# Substitutions in a nanobody directed at a DUF952 domain protein

The starting design is a nanobody that lies across two helices and a strand of its target, a DUF952 domain-containing protein from Arenimonas. All structures and binding outcomes described here are computed, not measured. Numbering is sequential along each chain and follows no antibody scheme.

Target: MSVQALPFGVYILAREADWARAHELGYWHTPALESEGFIHAASHEQVPGVYARHFADHVKVFVLKLDEAALVDYLQWDAHPVTGELYPHITAPIPLESVERVYEWPLEY

Starting design: QVQLQESGGGLVQAGGSLRLSCAASGSIVSSAGATWYRQAPGKQREWVATMVKNGDTVYASSVEGRFTLSRDNAKNTVYLQMNSLKPEDTAVYYCNLMHRGRNYWGQGTQVTVSS

Predicted structure:
């Protein structure tokens, strides 16, 4: 299965260094939580576009599937202010235990 | 109370292999996240590999293709198979299991790779 056909769900894209730092901290956190009030996430269909816009600098990227049931109190869907597209946002640091599946992107090779 | 015991470290020549074990005293391995870290003298602890609770594995670029993380639920043990070892892999290796919000750590096992 290619990463382009990800299972239904909510995902975080993570650079290797940021994933490693999350392990040192015990949770996933981004500056956006402090500055915007939430961590940016993506639906399974949105992952390729998010990768292309923000992660296509050729570094290894992990695509982390979240346990939505564990995060139900923190997950919200907000409209992008320019496009109106709904994106999932997480309003608290994400415990690493809440990552239920991991994929590498891009898989084409 | 869950306790972890790491084993399998030692001295090996470059190009050789070692298999590290992380044995838990409780039956938590089948549903825990497992992570290996390493710390070389004078350096900060470095993430090596993670198995998330559903069994998927992810590796640091420095070890991908050479190290393989696995588990044996019947033995309540996580393994790190290390192949094609390099002097740069010399470090104390630590196992961490995360289960239901609790972190369990071993005391570390020394791996020394000689040229």
């Amino acid at each position: 299965m290619s990463v382009q056909a990800l299972p239904f769900g909510v995902y975080i894209l993570a650079r290797e260094a940021d994933w490693a730092r999350a392990h040192e901290l015990g949770y996933w956190h981004t500056p956006a939580l402090e500055s915007e009030g939430f961590i940016h996430a993506a639906s399974h269909e949105q992952v390729p576009g998010v990768y292309a816009r923000h992660f296509a600098d050729h570094v290894k990227v992990f695509v982390l599937k979240l346990d939505e049931a564990a995060l139900v109190d923190y997950l919200q869907w907000d409209a992008h202010p320019v496009t109106g597209e709904l994106y999932p946002h997480i309003t608290a640091p994400i415990p690493l235990e809440s990552v239920e599946r991991v994929y590498e992107w891009p898989l084409e090779y | 109370q869950v306790q972890l015991q790491e084993s399998g470290g030692g001295l090996v020549q470059a190009g050789g292999s070692l298999r590290l074990s992380c044995a838990a005293s409780g039956s938590i391995v089948s549903s825990a996240g497992a992570t290996w870290y390493r710390q070389a003298p004078g350096k900060q602890r470095e993430w090596v590999a993670t198995m998330v609770k559903n069994g998927d594995t992810v590796y640091a670029s420095s070890v991908e293709g050479r190290f393989t993380l696995s588990r044996d639920n019947a033995k309540n043990t996580v393994y790190l198979q290390m192949n094609s070892l390099k002097p740069e892999d010399t470090a104390v290796y630590y196992c961490n299991l995360m289960h239901r919000g609790r972190n369990y750590w071993g005391q570390g096992t020394q791996v020394t790779v000689s040229s």

The binder's Thr35, Tyr37, Trp47 and Thr50 gather around target His23, with Trp47 covering much of that helix. CDR2 runs along the target strand from Glu100 to Val102, and CDR3 meets target Leu96 and Glu97. Each variant is made from the best design so far, called the working design.

1. When CDR2 asparagine 54 to serine is introduced, the predicted complex is tighter. Serine keeps the hydrogen bond to the backbone of target Glu100 but no longer rests against target Arg101. Binder Thr50 also loses its packing against target His23, and binder Lys53 its salt bridge to target Asp67. These losses do not explain the gain. Ser54 enters the working design.

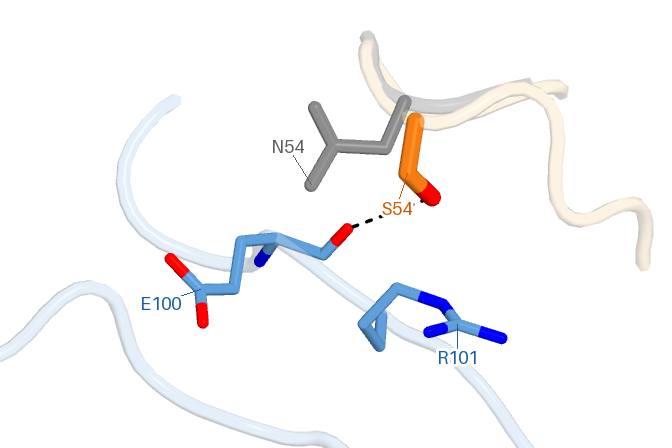
Asparagine 54 to serine near target Glu100 and Arg101, with the old side chain in gray, the new one in orange and target residues in blue. These views use one predicted model apiece and draw its polar contacts as dashes; some don't hold up in repeat predictions, and the text doesn't count them.

2. In the valine 52 to threonine variant, modelled binding is much weaker than in the working design. This CDR2 position still touches target Val102, but binder Asp56 and Val58 lose packing against target Val102 and Trp19, respectively. Contacts gained at target Glu24 and Leu96 do not compensate. Since threonine matches valine in shape, the likely cost is a hydroxyl in a nonpolar contact.

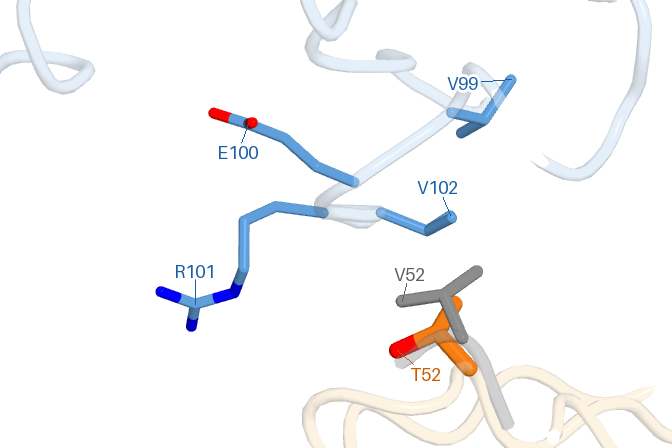
Valine 52 to threonine, with target Val99 through Val102.

3. Carrying threonine 50 to aspartate in CDR2, the binder is expected to attach about as firmly as the working design. Aspartate keeps the hydrogen bond to target His23 and adds one to target Trp19. Neighboring binder residues lose packing against those same rings while other contacts form along CDR2, so gains and losses may cancel. Thr50 stays.

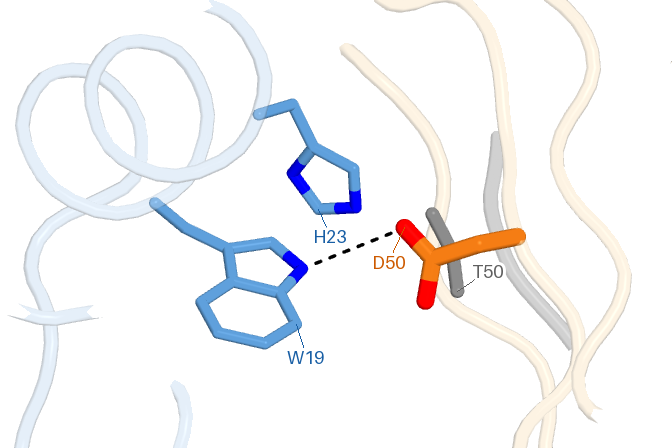
Threonine 50 to aspartate, with target Trp19 and His23.

4. The binder bearing serine 54 to threonine performs like the working design in the prediction. Threonine retains the hydrogen bond to the target Glu100 backbone and adds packing against target Glu100 and Arg101. The extra methyl appears to fit without benefit, and Ser54 stays.

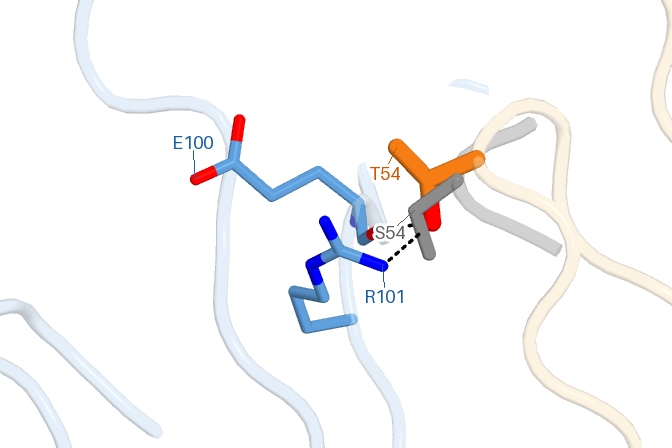
Serine 54 to threonine, with target Glu100 and Arg101.

5. Valine 52 to asparagine gives a far worse computed result than the working design. Valine sits against target Val102, whereas the variant cannot be placed reliably on the target. As with threonine, a polar group seems ill suited to this contact.

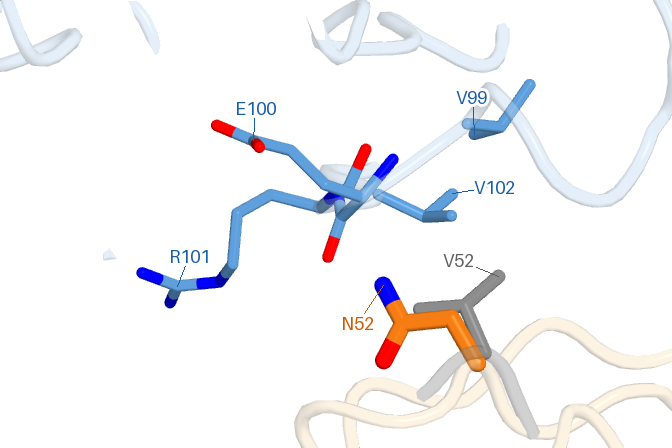
Valine 52 to asparagine, with the variant laid onto the earlier design's pose and target Val99 through Val102 drawn.

6. Judged against the working design, the lysine 53 to asparagine variant has a much looser predicted hold. This CDR2 lysine only grazes target Glu97, and asparagine finds no lasting partner. Binder Trp47 and Asp56 also lose packing against target His23 and Val102, respectively. So faint a contact hardly explains the drop, although a positive charge may matter near this acidic surface.

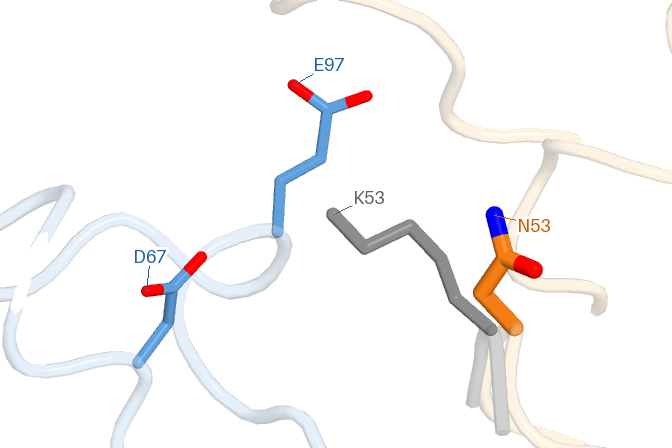
Lysine 53 to asparagine, with target Asp67 and Glu97.

7. With glycine 101 to aspartate in CDR3, the modelled complex is weaker. The backbone hydrogen bond to target Glu97 survives, but the new carboxylate lies near that glutamate, and binder Met98 loses its packing there. Repulsion between like charges is the probable cause, and Gly101 stays.

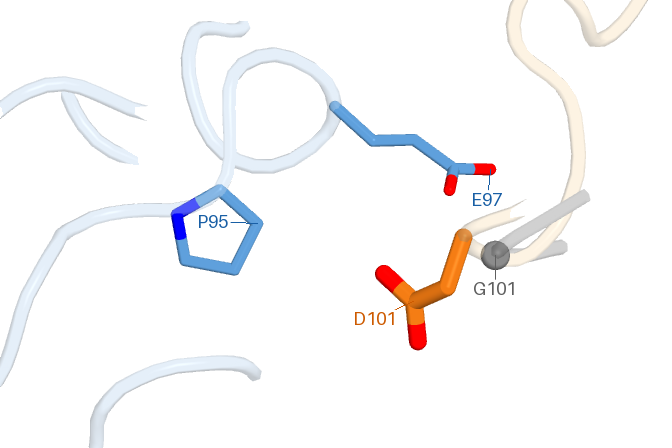
Glycine 101 to aspartate, with target Pro95 and Glu97.

8. In the valine 52 to phenylalanine variant, predicted binding is much weaker. The fit of valine against target Val102 gives way to an uncertain binding position. Being nonpolar is apparently not enough, since the ring is probably too large for the space.

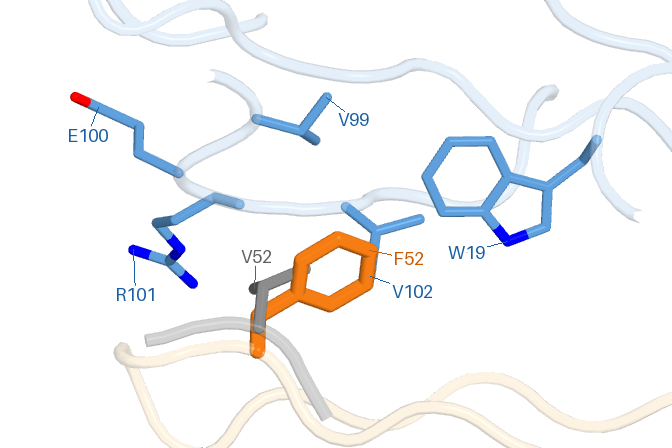
Valine 52 to phenylalanine, with target Trp19 and Val99 through Val102.

9. Carrying glycine 33 to isoleucine in CDR1, the binder is expected to attach more firmly. Glycine makes no consistent contact, whereas isoleucine lies against target Leu96 and Glu97. Binder Met98 gains packing against the same leucine, and binder Lys53 forms a salt bridge with the glutamate. The branched hydrocarbon probably fills a gap and steadies its neighbors. Ile33 joins Ser54 in the working design.

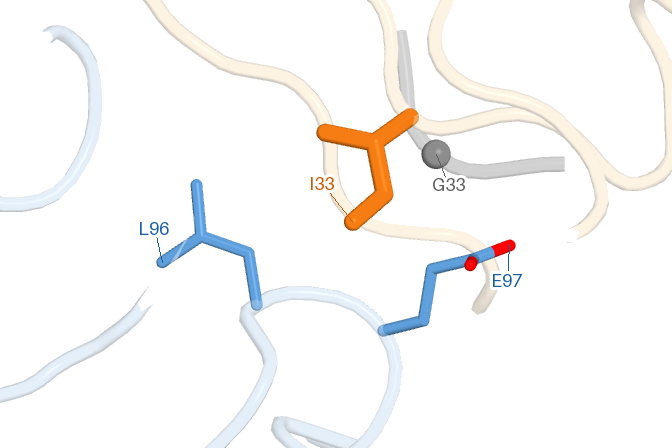
Glycine 33 to isoleucine, with target Leu96 and Glu97.

10. The binder bearing arginine 100 to asparagine in CDR3 is predicted to match the working design. Both residues hydrogen bond to target Glu97 through their backbone, which may be why the charge is dispensable. The arginine is retained.

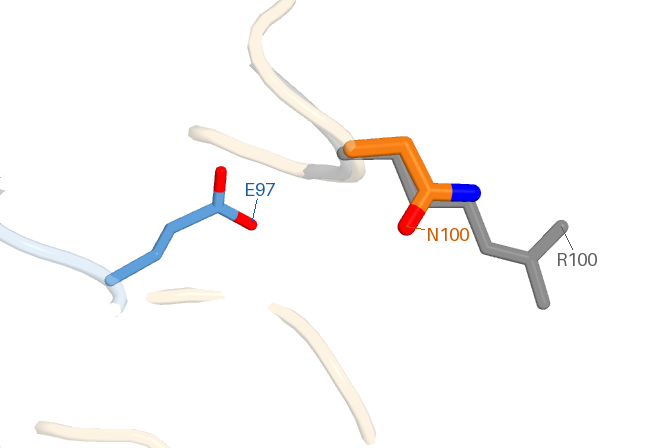
Arginine 100 to asparagine, with target Glu97.

11. Aspartate 56 to leucine in CDR2 is computed to be far worse than the working design. The aspartate forms a salt bridge with target Arg101, hydrogen bonds to the backbone of target Val102 and nestles against both. With leucine, no dependable pose emerges. Its side chain can supply neither polar interaction, which suggests that these anchor the loop.

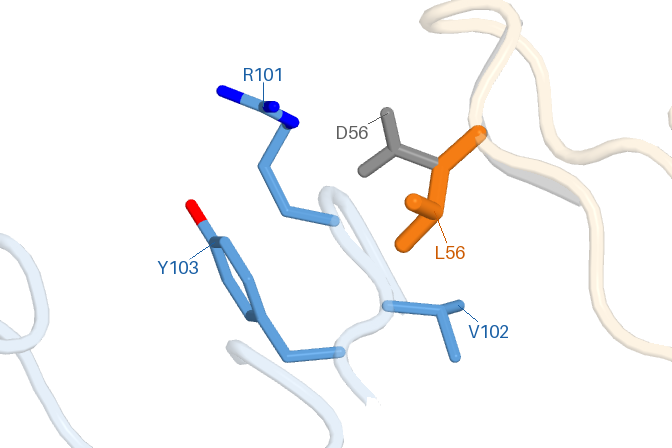
Aspartate 56 to leucine, with the variant laid onto the earlier design's pose and target Arg101, Val102 and Tyr103 drawn.

12. Relative to the working design, the lysine 53 to proline variant has a much looser modelled hold. Lysine now leans on target Glu97 and forms a salt bridge with it. Proline makes no stable contact, and the binder adopts a different pose. Loss of the charge may be compounded by proline's restriction of the backbone.

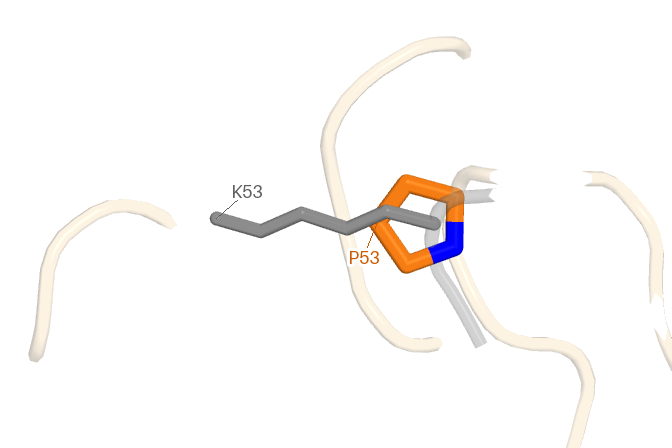
Lysine 53 to proline, with the old binder laid onto the new pose and no target residue close enough to draw.

13. When glycine 101 to alanine is introduced, the predicted complex is about as tight as before. The backbone hydrogen bond to target Glu97 persists. Tolerance of a methyl supports the view that aspartate's charge caused the earlier loss. Gly101 stays.

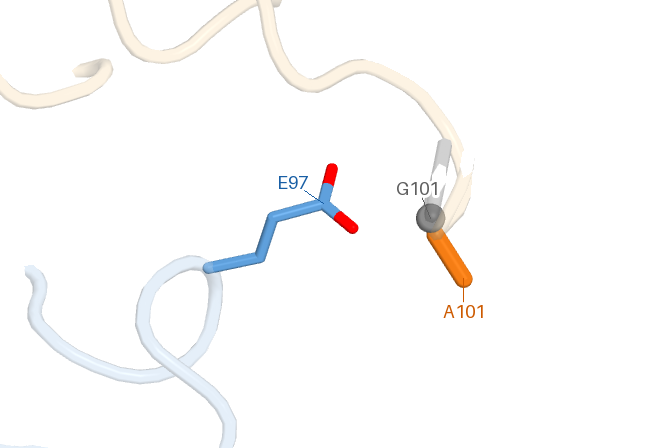
Glycine 101 to alanine, with target Glu97.

14. In the valine 58 to threonine variant, computed binding is stronger than in the working design. Valine at this CDR2 position touches target Trp19, Phe62 and Val102. Threonine keeps the contacts with Phe62 and Val102 and trades packing against Trp19 for a hydrogen bond. Here the hydroxyl finds a partner, which plausibly explains why the same exchange fares differently at position 52. Thr58 is carried forward.

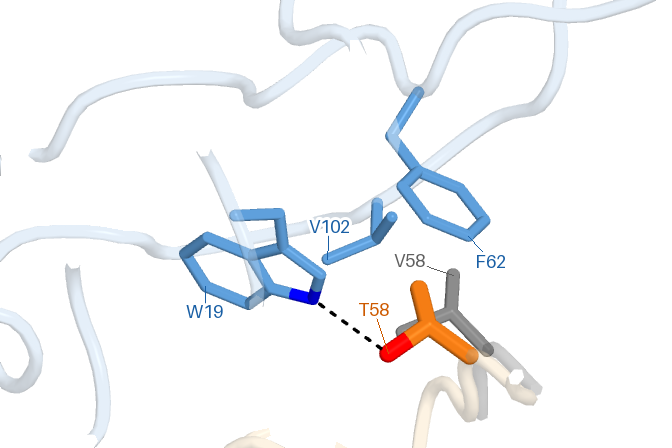
Valine 58 to threonine, with target Trp19, Phe62 and Val102.

15. Carrying serine 54 to aspartate, the binder is expected to attach less firmly. Aspartate lies against target Glu100 and Arg101 but lacks the hydrogen bond to the Glu100 backbone, and binder Lys53 loses its packing and salt bridge with target Glu97. Asparagine, serine and threonine can all donate a hydrogen bond from their side chains, and the carboxylate's inability to do so probably contributes. Ser54 stays.

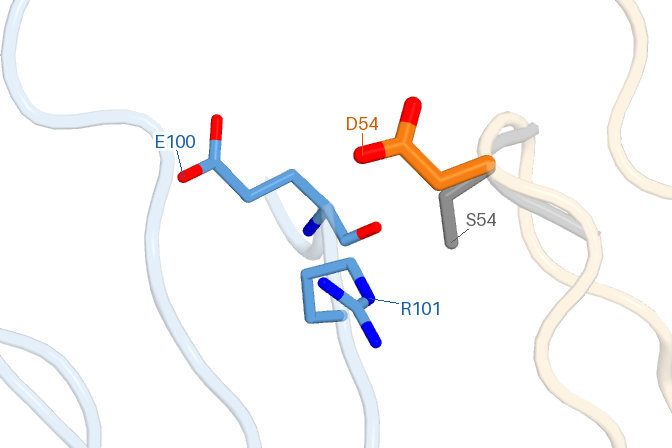
Serine 54 to aspartate, with target Glu100 and Arg101.

16. The binder bearing lysine 53 to serine falls far short of the working design in the prediction. Serine cannot reproduce the salt bridge to target Glu97, and the variant has no well-defined placement. Together with asparagine and proline, this points to a need for lysine's charge, its reach or both.

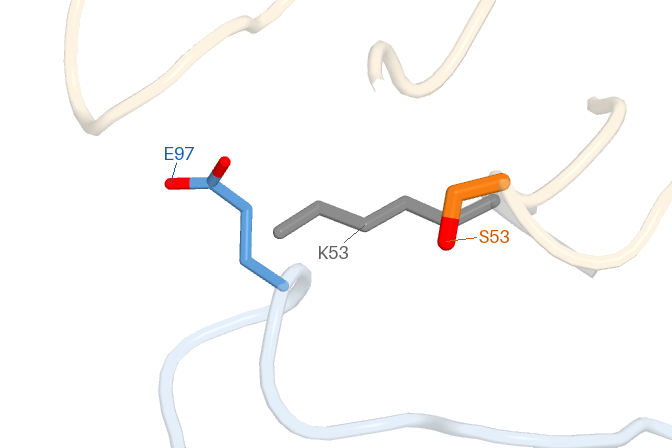
Lysine 53 to serine, with the variant laid onto the earlier design's pose and target Glu97 drawn.

17. Tyrosine 59 to phenylalanine in CDR2 gives a computed result equivalent to the working design. Tyrosine only brushes target Glu16, Lys60 and Phe62, and phenylalanine only the last of these. The hydroxyl seems to contribute little, and Tyr59 stays.

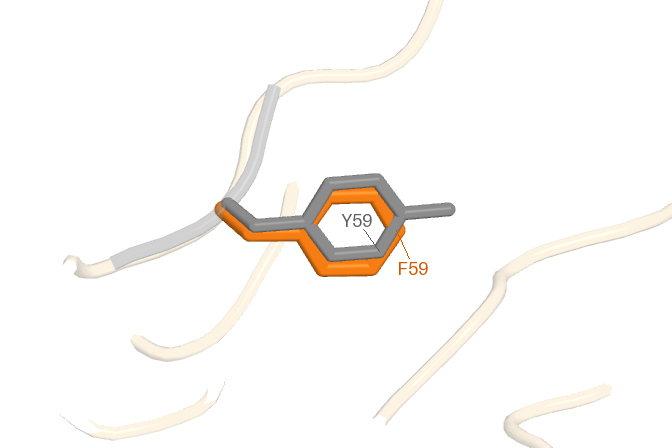
Tyrosine 59 to phenylalanine, with no target residue close enough to draw.

18. Judged against the working design, the arginine 100 to tyrosine variant's predicted hold is neither firmer nor looser. The backbone again supplies the hydrogen bond to target Glu97. Charged, amide and aromatic side chains appear interchangeable here, and the arginine is retained.

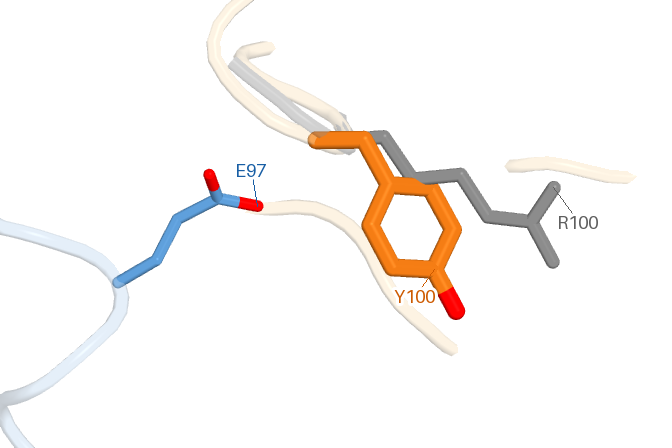
Arginine 100 to tyrosine, with target Glu97.

The best design overall combines glycine 33 to isoleucine, asparagine 54 to serine and valine 58 to threonine. It is predicted to bind far better than the starting design, and its interface is modelled with confidence.

Final design: QVQLQESGGGLVQAGGSLRLSCAASGSIVSSAIATWYRQAPGKQREWVATMVKSGDTTYASSVEGRFTLSRDNAKNTVYLQMNSLKPEDTAVYYCNLMHRGRNYWGQGTQVTVSS

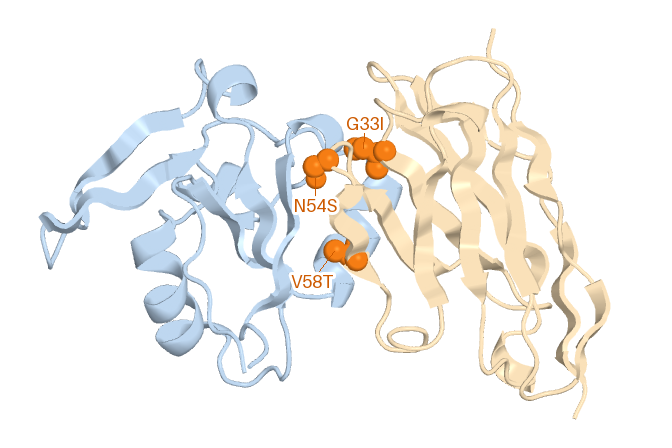
The whole final complex, with the target in pale blue, the binder in pale orange and side chains that differ from the start as orange spheres.

For this target, the predictions favor a CDR2 closely matched to the strand and the adjacent Glu97. That means a compact nonpolar valine at binder position 52 against target Val102, lysine at 53 for target Glu97, and aspartate at 56 for target Arg101 and the Val102 backbone. Position 54 suits a small hydroxyl, serine or threonine, directed at the target Glu100 backbone. Threonine at 58 adds a hydrogen bond to target Trp19, and isoleucine at 33 covers target Leu96 and Glu97. Binder Trp47, with Thr35, Tyr37 and Thr50, holds the helix around target His23 in the final model, though of these only Thr50 is varied.

The predictions tolerate aspartate at binder position 50, phenylalanine at 59, asparagine or tyrosine at 100 and alanine at 101. They disfavor polar or bulky residues at 52, uncharged replacements for Lys53 or a hydrophobic one for Asp56, and negative charge at 54 or 101, close to the target's glutamates.